# Mutating an antibody Fv against a MaoC-like domain-containing protein

Target, a MaoC-like domain-containing protein from Alcaligenaceae: MRNTMTQRLEEVSMRVTQADIDIYAELTDDFNPLHVDPAFAATTPMGGTIAHGTLSVNLIWQSLARSLGAAALARIDLDIRFLKPLFAGGAITAGGQPDAAEPDRYEVWVKGADGATLIAGHARLAPITD

Starting Fv: VH: QVQLQESGPGLVKPSETLSLTCTVSGFISDNDQFHWVRQAPGKGLEWLGVIFYPGDISYNTPFTSRLTISVDTSKNQFSLKLSSVTAADTAVYYCARSHNGLIDHWGQGTLVTVSS VL: EIVLTQSPDFQSVTPKEKVTITCRASQSVKKRLHWYQQKPDQSPKLLIKHRSTLESGIPSRFSGSGSGTDFTLTINSLEAEDAATYYCQQNKRFPYTFGQGTKLEIK

This is the structural model for those sequences.
Amino acid sequence: MRNTMTQRLEEVSMRVTQADIDIYAELTDDFNPLHVDPAFAATTPMGGTIAHGTLSVNLIWQSLARSLGAAALARIDLDIRFLKPLFAGGAITAGGQPDAAEPDRYEVWVKGADGATLIAGHARLAPITD
Amino acid sequence: QVQLQESGPGLVKPSETLSLTCTVSGFISDNDQFHWVRQAPGKGLEWLGVIFYPGDISYNTPFTSRLTISVDTSKNQFSLKLSSVTAADTAVYYCARSHNGLIDHWGQGTLVTVSS
Amino acid sequence: EIVLTQSPDFQSVTPKEKVTITCRASQSVKKRLHWYQQKPDQSPKLLIKHRSTLESGIPSRFSGSGSGTDFTLTINSLEAEDAATYYCQQNKRFPYTFGQGTKLEIK
Repeated sequence: MRNTMTQRLEEVSMRVTQADIDIYAELTDDFNPLHVDPAFAATTPMGGTIAHGTLSVNLIWQSLARSLGAAALARIDLDIRFLKPLFAGGAITAGGQPDAAEPDRYEVWVKGADGATLIAGHARLAPITD
Repeated sequence: QVQLQESGPGLVKPSETLSLTCTVSGFISDNDQFHWVRQAPGKGLEWLGVIFYPGDISYNTPFTSRLTISVDTSKNQFSLKLSSVTAADTAVYYCARSHNGLIDHWGQGTLVTVSS
Repeated sequence: EIVLTQSPDFQSVTPKEKVTITCRASQSVKKRLHWYQQKPDQSPKLLIKHRSTLESGIPSRFSGSGSGTDFTLTINSLEAEDAATYYCQQNKRFPYTFGQGTKLEIK
């Protein structure tokens, strides 16, 4: 059954362009210049624009939805940490696997093309109650 | 709930350096930036520059040679120094906070007069 | 640098009238155009953000609209407390810039 937490999550990949970041800024009203001003971002230690952290988190939700069904998302508690920024133009892959120690929980991640972990954490599926 | 308070001398002699401090109280997030804006008497608002707490700075072009913005992260203070002032630098000076790039909080402003 | 030009510079208005203030940007700022109100001897106060969204606590008689270069602030049924100077401001690119201001006075 798809509701059984016994297999790796279906992966979701995306190359995140500046255009994608700009659209996300419009959707979220987050216009911090580090996301949306390439000329400014180039002068900072970052050296270029970075995606909003929550843009990458959406791929974890997509991976969960594909693997467990969209209805299950209402019962998921997601607890993640941001480890590294995603630069404009970077490719990312969201995925996950069952937590070996806790059967109601997935380990989840977002990884860059070089294998570096950008986001790590857990997704816990609450049981259905009457 | 952020609060901003400007402080510094109200009178500065021509050719000297104008020096102001903004003290920030309340919660400061990673998405906050702090600005200096001034307003000459009877005139409009003029953006001077911004600091990303605790790091990078951008200055308005006319001020790049005279203006220094700095921060003391241990005191949650950021400062303005404007060198070689003239009567044209007489203004009310505001500090302001932006969140996600949007200026949404202002200090009460402090008048600085440049006069012999 | 993005220049913002407001019109009119000054307007004497009667209470309960509709007031329209315009702001033209020298290049597109998309929705990153904001409006501030400054009453005499006070700090500026954010009025409208992102072209058309009212800041919390701002009366509904205020509204904003526009395109990427042409923006309008509207006050439906002006009240005496609305006598102030109004500034548009863009945050699309550094340096951030303000319009020159529009002063409203009560007749």

Binder residues carry HC (heavy chain) or LC (light chain), and unprefixed residues belong to the target. Numbering is sequential along each chain. Nothing here is measured: all structures and outcomes are computed predictions.

The site is a stretch of short helices and loops offering acidic side chains (Glu26, Asp29, Asp30) beside hydrophobic ones (Phe31, Pro33, Leu34, Phe40). The starting Fv, which meets it with both chains, is the first running best.

## Candidate 1: HC p.Phe52Met, HC p.Ser58Ile, LC p.Lys92His, LC p.Arg93His

HC Phe52 rests against Pro33, Leu34 and Phe40, and HC Ser58 also meets Phe40. LC Lys92 has no stable contact, while LC Arg93 grazes Asp37. Together, the four mutations are predicted to impair binding and are dropped. No reliable pose emerges. Disturbed packing around Phe40 is plausible, but no single mutation can be blamed.

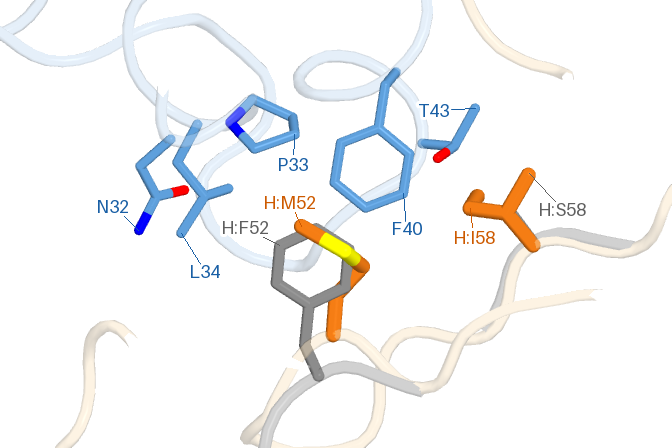
HC p.Phe52Met and HC p.Ser58Ile overlaid on the earlier pose near Pro33, Leu34 and Phe40, with old side chains gray, new ones orange and target residues blue. Throughout, dashed lines are the polar contacts of just the one model drawn; the description keeps to bonds found in a majority of the models.

## Candidate 2: HC p.Asn31Met, HC p.Phe52Tyr, HC p.Asp56Glu, HC p.Asn100Ser

HC Asn31 hydrogen-bonds to Asn32, HC Phe52 covers Pro33, Leu34 and Phe40, and HC Asp56 touches Thr44. HC Asn100 lies against Asp30 and pairs its backbone with those of Phe31 and Asn32. The predicted effect is negative, so the starting Fv stays. The candidate cannot be placed with confidence, and with four contact residues changed at once, the cause is unresolved.

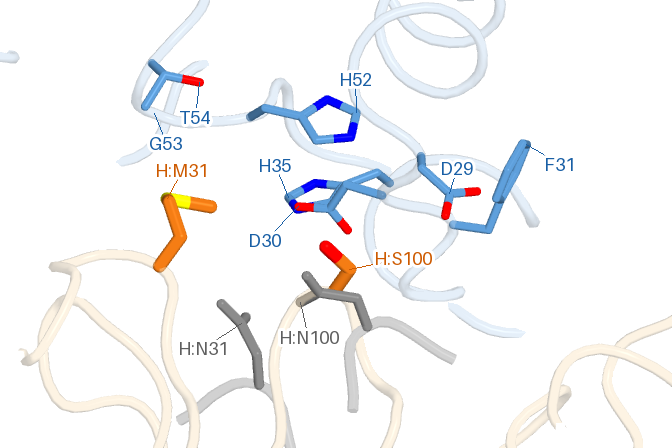
HC p.Asn100Ser and HC p.Asn31Met, with target residues including Asp29, Asp30 and Phe31.

## Candidate 3: HC p.Pro54Glu

HC Pro54, in CDR-H2, makes no lasting target contact. Glutamate here is predicted to improve binding and is carried forward. It has no stable partner either, but contacts appear elsewhere: LC Arg32 meets Val36, LC Arg93 meets Asp37, and the backbone of LC Phe94 hydrogen-bonds to Asp37. The effect seems indirect, perhaps a change in loop shape that reseats the Fv.

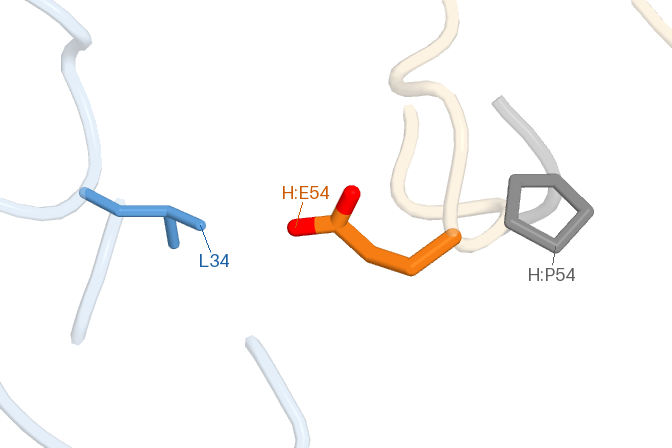
HC p.Pro54Glu, shown with Leu34.

## Candidate 4: HC p.Asp56Tyr

In the same loop, HC Asp56 touches only Thr44. The mutation is predicted to boost binding, and this candidate becomes the running best. HC Tyr56 spans Leu34, Thr44 and Pro45, although LC Arg93 slips off Asp37. A broad ring probably suits this largely nonpolar surface better than a short, charged side chain.

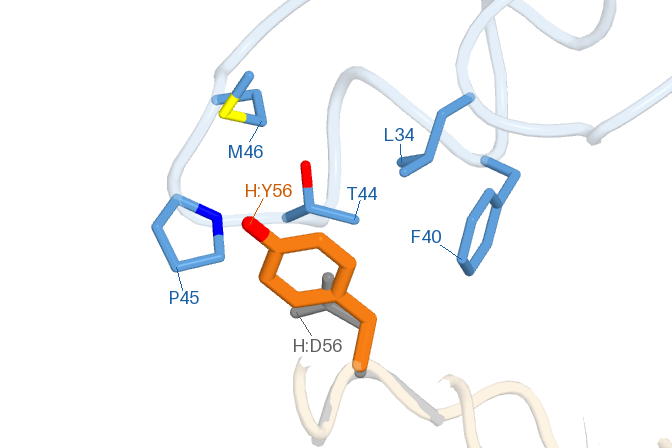
HC p.Asp56Tyr among Leu34, Phe40, Thr44, Pro45 and Met46.

## Candidate 5: HC p.Phe52Tyr, HC p.Tyr56Phe, HC p.Ile57Met, LC p.Lys31Ser

HC Phe52 and HC Tyr56 cover the hydrophobic patch around Leu34, and HC Ile57 brushes Phe40. LC Lys31 forms salt bridges with Glu26 and Asp29, hydrogen-bonds to the Glu26 backbone and leans on Phe31. This set is predicted to diminish binding sharply and is discarded.

HC Phe56 and HC Met57 keep their predecessors' contacts. HC Tyr52 holds Phe40 but trades Pro33 and Leu34 for a hydrogen bond to Asn32, while LC Ser31 scarcely reaches Glu26. Lost packing and lost charge pairing are both likely contributors.

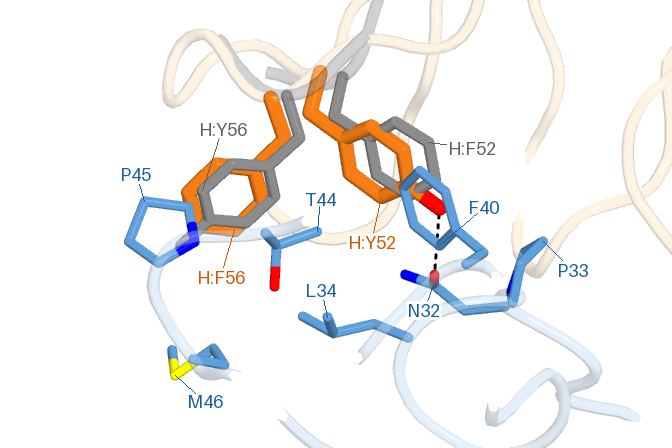
HC p.Tyr56Phe and HC p.Phe52Tyr near Asn32, Pro33, Leu34, Phe40, Thr44 and Pro45.

## Candidate 6: HC p.Glu54Leu

In the running best, HC Glu54 just skims Leu34. Leucine is predicted to be severely damaging, so glutamate stays. There is no dependable pose to explain why, but a nearby hydrophobic target residue is apparently not enough to make this a hydrophobic position.

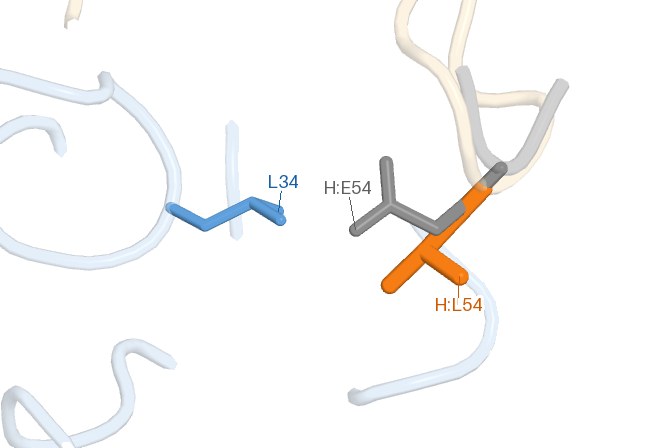
HC p.Glu54Leu overlaid on the earlier pose beside Leu34.

## Candidate 7: HC p.Ile103Val

HC Ile103, in CDR-H3, has no persistent contact with the target. Shortening it is predicted to be tolerated, without clear gain, and the running best is unchanged. Valine also stays clear of the target, which probably explains the indifference.

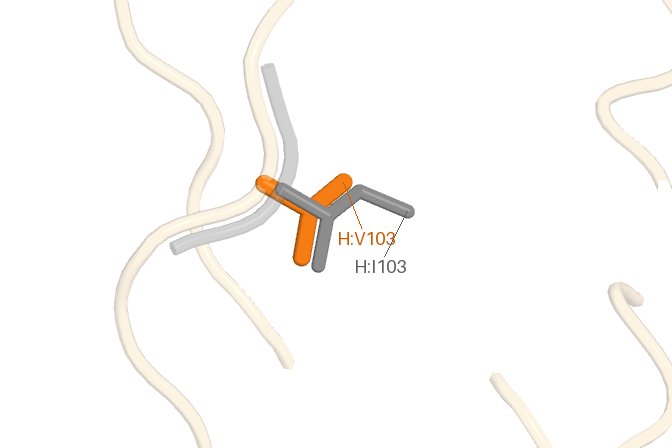
HC p.Ile103Val, with no target residue near enough to draw.

## Candidate 8: HC p.Glu54Val

HC Glu54, at the fringe of Leu34, now becomes a small, branched residue. The predicted effect is strongly negative, and valine is not kept. Again the pose is uncertain. Since proline supports a pose and leucine and valine do not, the benefit of glutamate is unlikely to come from proline removal alone. Polarity or loop conformation may matter.

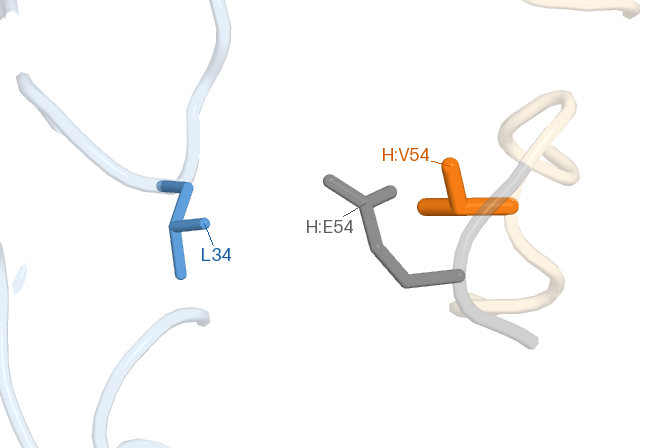
HC p.Glu54Val next to Leu34.

## Candidate 9: LC p.Lys31Val

From CDR-L1, LC Lys31 pairs with Glu26 and Asp29 and lies along Phe31. Valine is predicted to impair binding greatly, and lysine is retained. No trustworthy pose results. Like serine in candidate 5, valine is short and uncharged, which suggests that this acidic edge calls for reach and positive charge.

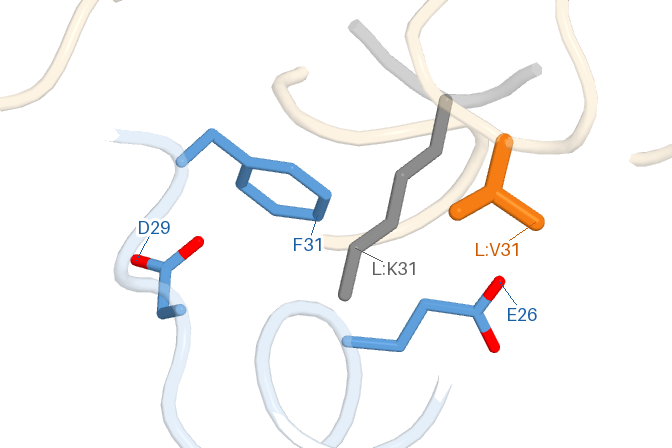
LC p.Lys31Val with Glu26, Asp29 and Phe31.

## Candidate 10: HC p.Asn100Leu

HC Asn100, in CDR-H3, sits against Asp30 and makes backbone hydrogen bonds with Phe31 and Asn32. Predicted binding is essentially unchanged, so asparagine stays. Leucine keeps the Asp30 contact and the Phe31 bond, but the Asn32 bond goes, as does the salt bridge from LC Lys31 to Glu26. The side-chain amide seems dispensable, probably because this position bonds through its backbone.

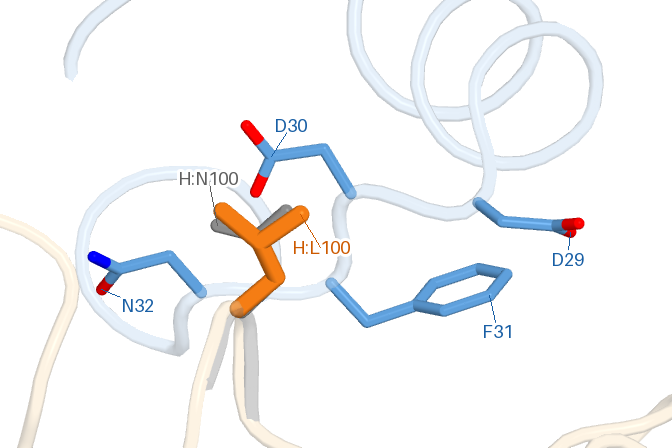
HC p.Asn100Leu alongside Asp29, Asp30, Phe31 and Asn32.

## Candidate 11: HC p.Ser58Tyr

HC Ser58, in CDR-H2, sits directly against Phe40. Tyrosine is predicted to be highly damaging and is rejected. The Fv finds no well-defined position. A large ring may not fit where serine already reaches the target, a reading consistent with the isoleucine in candidate 1.

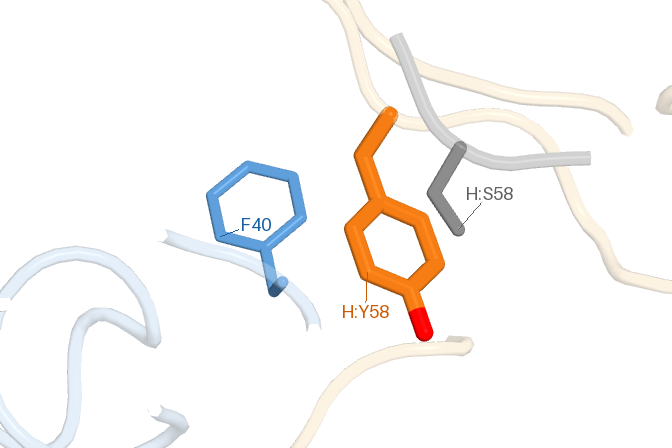
HC p.Ser58Tyr beside Phe40.

## Candidate 12: HC p.Tyr53Arg

HC Tyr53, also in CDR-H2, has no regular partner on the target. Arginine is predicted to be advantageous and joins the running best. It forms no stable contact either, so contacts do not explain the gain. Longer-range attraction to the acidic site is one possibility.

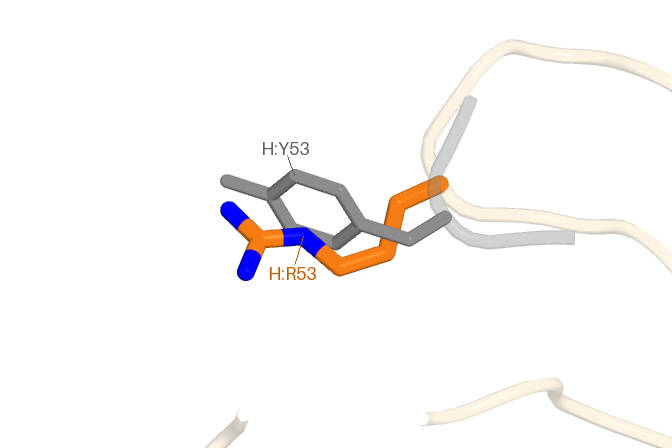
HC p.Tyr53Arg, with no target residue within drawing range.

## Candidate 13: HC p.Asn100Tyr

HC Asn100 now touches Asp30 and bonds to the Phe31 backbone. With tyrosine, the predicted effect is negative by a wide margin, and the running best stands. No convincing pose is found. Because leucine is tolerated, the rigid bulk of the ring is a likelier cause than loss of the amide.

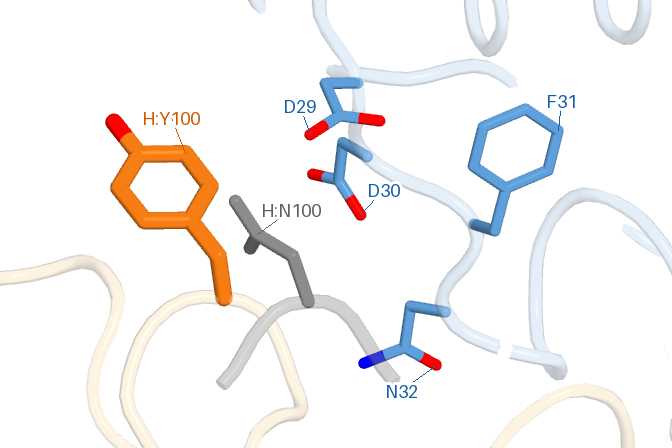
HC p.Asn100Tyr with Asp29, Asp30, Phe31 and Asn32.

## Candidate 14: LC p.Arg93Tyr

At this stage LC Arg93, in CDR-L3, hydrogen-bonds to the Val36 backbone and rests on Asp37. Replacing it is predicted to diminish binding, so arginine remains. Tyrosine makes no lasting contact, and neighboring LC Phe94 loses its backbone bond to Asp37. Arginine probably helps hold this loop against the target.

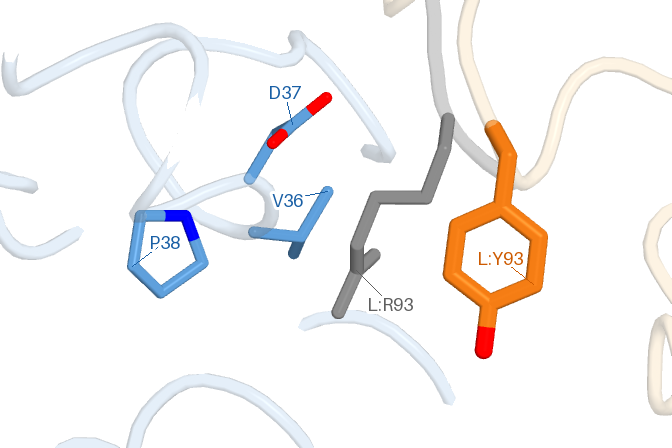
LC p.Arg93Tyr near Val36, Asp37 and Pro38.

## Candidate 15: HC p.Ile57Thr, HC p.Asn100Arg, LC p.Val29Ile, LC p.Arg51Ser

HC Ile57 grazes Phe40, and HC Asn100 meets Asp30 and the Phe31 backbone. Neither LC Val29 nor LC Arg51 has a stable target contact. The combination is predicted to improve binding, and all four mutations are kept.

HC Arg100 preserves the old contacts, hydrogen-bonds to the Thr28 backbone and regains the backbone bond with Asn32. The other three gain no contacts. LC Lys30 forms a salt bridge with Glu26 as LC Lys31 loses its packing and hydrogen bond there, and HC Tyr56 gives up a contact with Met46. A flexible cation beside the acidic loop is a plausible contributor, but no candidate isolates it.

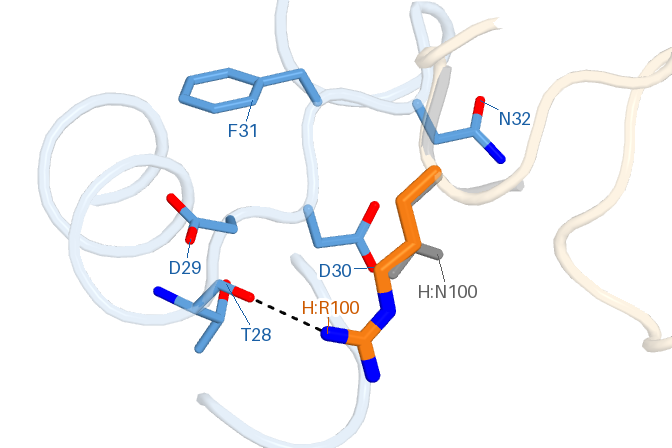
HC p.Asn100Arg with Thr28, Asp29, Asp30, Phe31 and Asn32.

## The overall best design

Candidate 15 is the overall best: VH: QVQLQESGPGLVKPSETLSLTCTVSGFISDNDQFHWVRQAPGKGLEWLGVIFREGYTSYNTPFTSRLTISVDTSKNQFSLKLSSVTAADTAVYYCARSHRGLIDHWGQGTLVTVSS VL: EIVLTQSPDFQSVTPKEKVTITCRASQSIKKRLHWYQQKPDQSPKLLIKHSSTLESGIPSRFSGSGSGTDFTLTINSLEAEDAATYYCQQNKRFPYTFGQGTKLEIK

It carries HC p.Tyr53Arg, HC p.Pro54Glu, HC p.Asp56Tyr, HC p.Ile57Thr, HC p.Asn100Arg, LC p.Val29Ile and LC p.Arg51Ser. Together they are predicted to boost binding greatly over the starting Fv, with a confidently modelled interface.

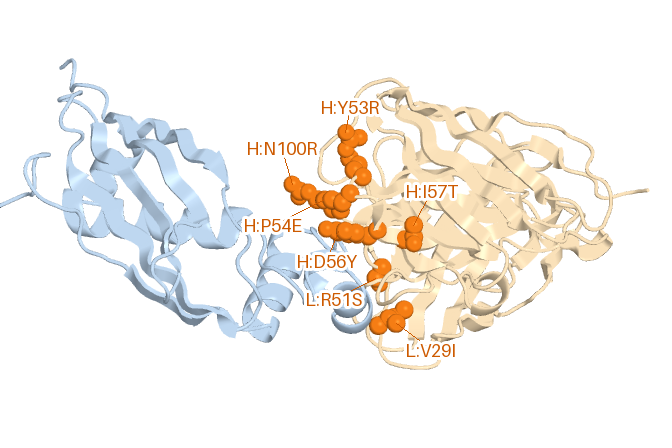
The whole final complex, with the target pale blue, the binder pale orange and side chains that differ from the start as orange spheres.

## What this target wants from a binder

The predictions favor aromatic rings over the patch formed by Pro33, Leu34, Phe40 and Pro45. HC Phe52, HC Tyr56 and LC Phe94 supply them, with a small serine at HC 58.

Around the acidic residues, they favor long, positive side chains: CDR-L1 lysine near Glu26, LC Arg93 at Asp37 and, less certainly, HC Arg100 at Asp30. Backbone bonds from HC 100 and LC 94, hydrogen bonds from HC Asn31, and packing of LC Arg32 and LC His50 against Phe31 complete the interface. HC Arg53 and HC Glu54 are preferred despite little direct contact.

They disfavor bulky rings at HC 58 and HC 100, leucine or valine at HC 54, and tyrosine at LC 93. A short, uncharged residue at LC 31 is also disfavored, although that result comes before LC Lys30 takes over at Glu26.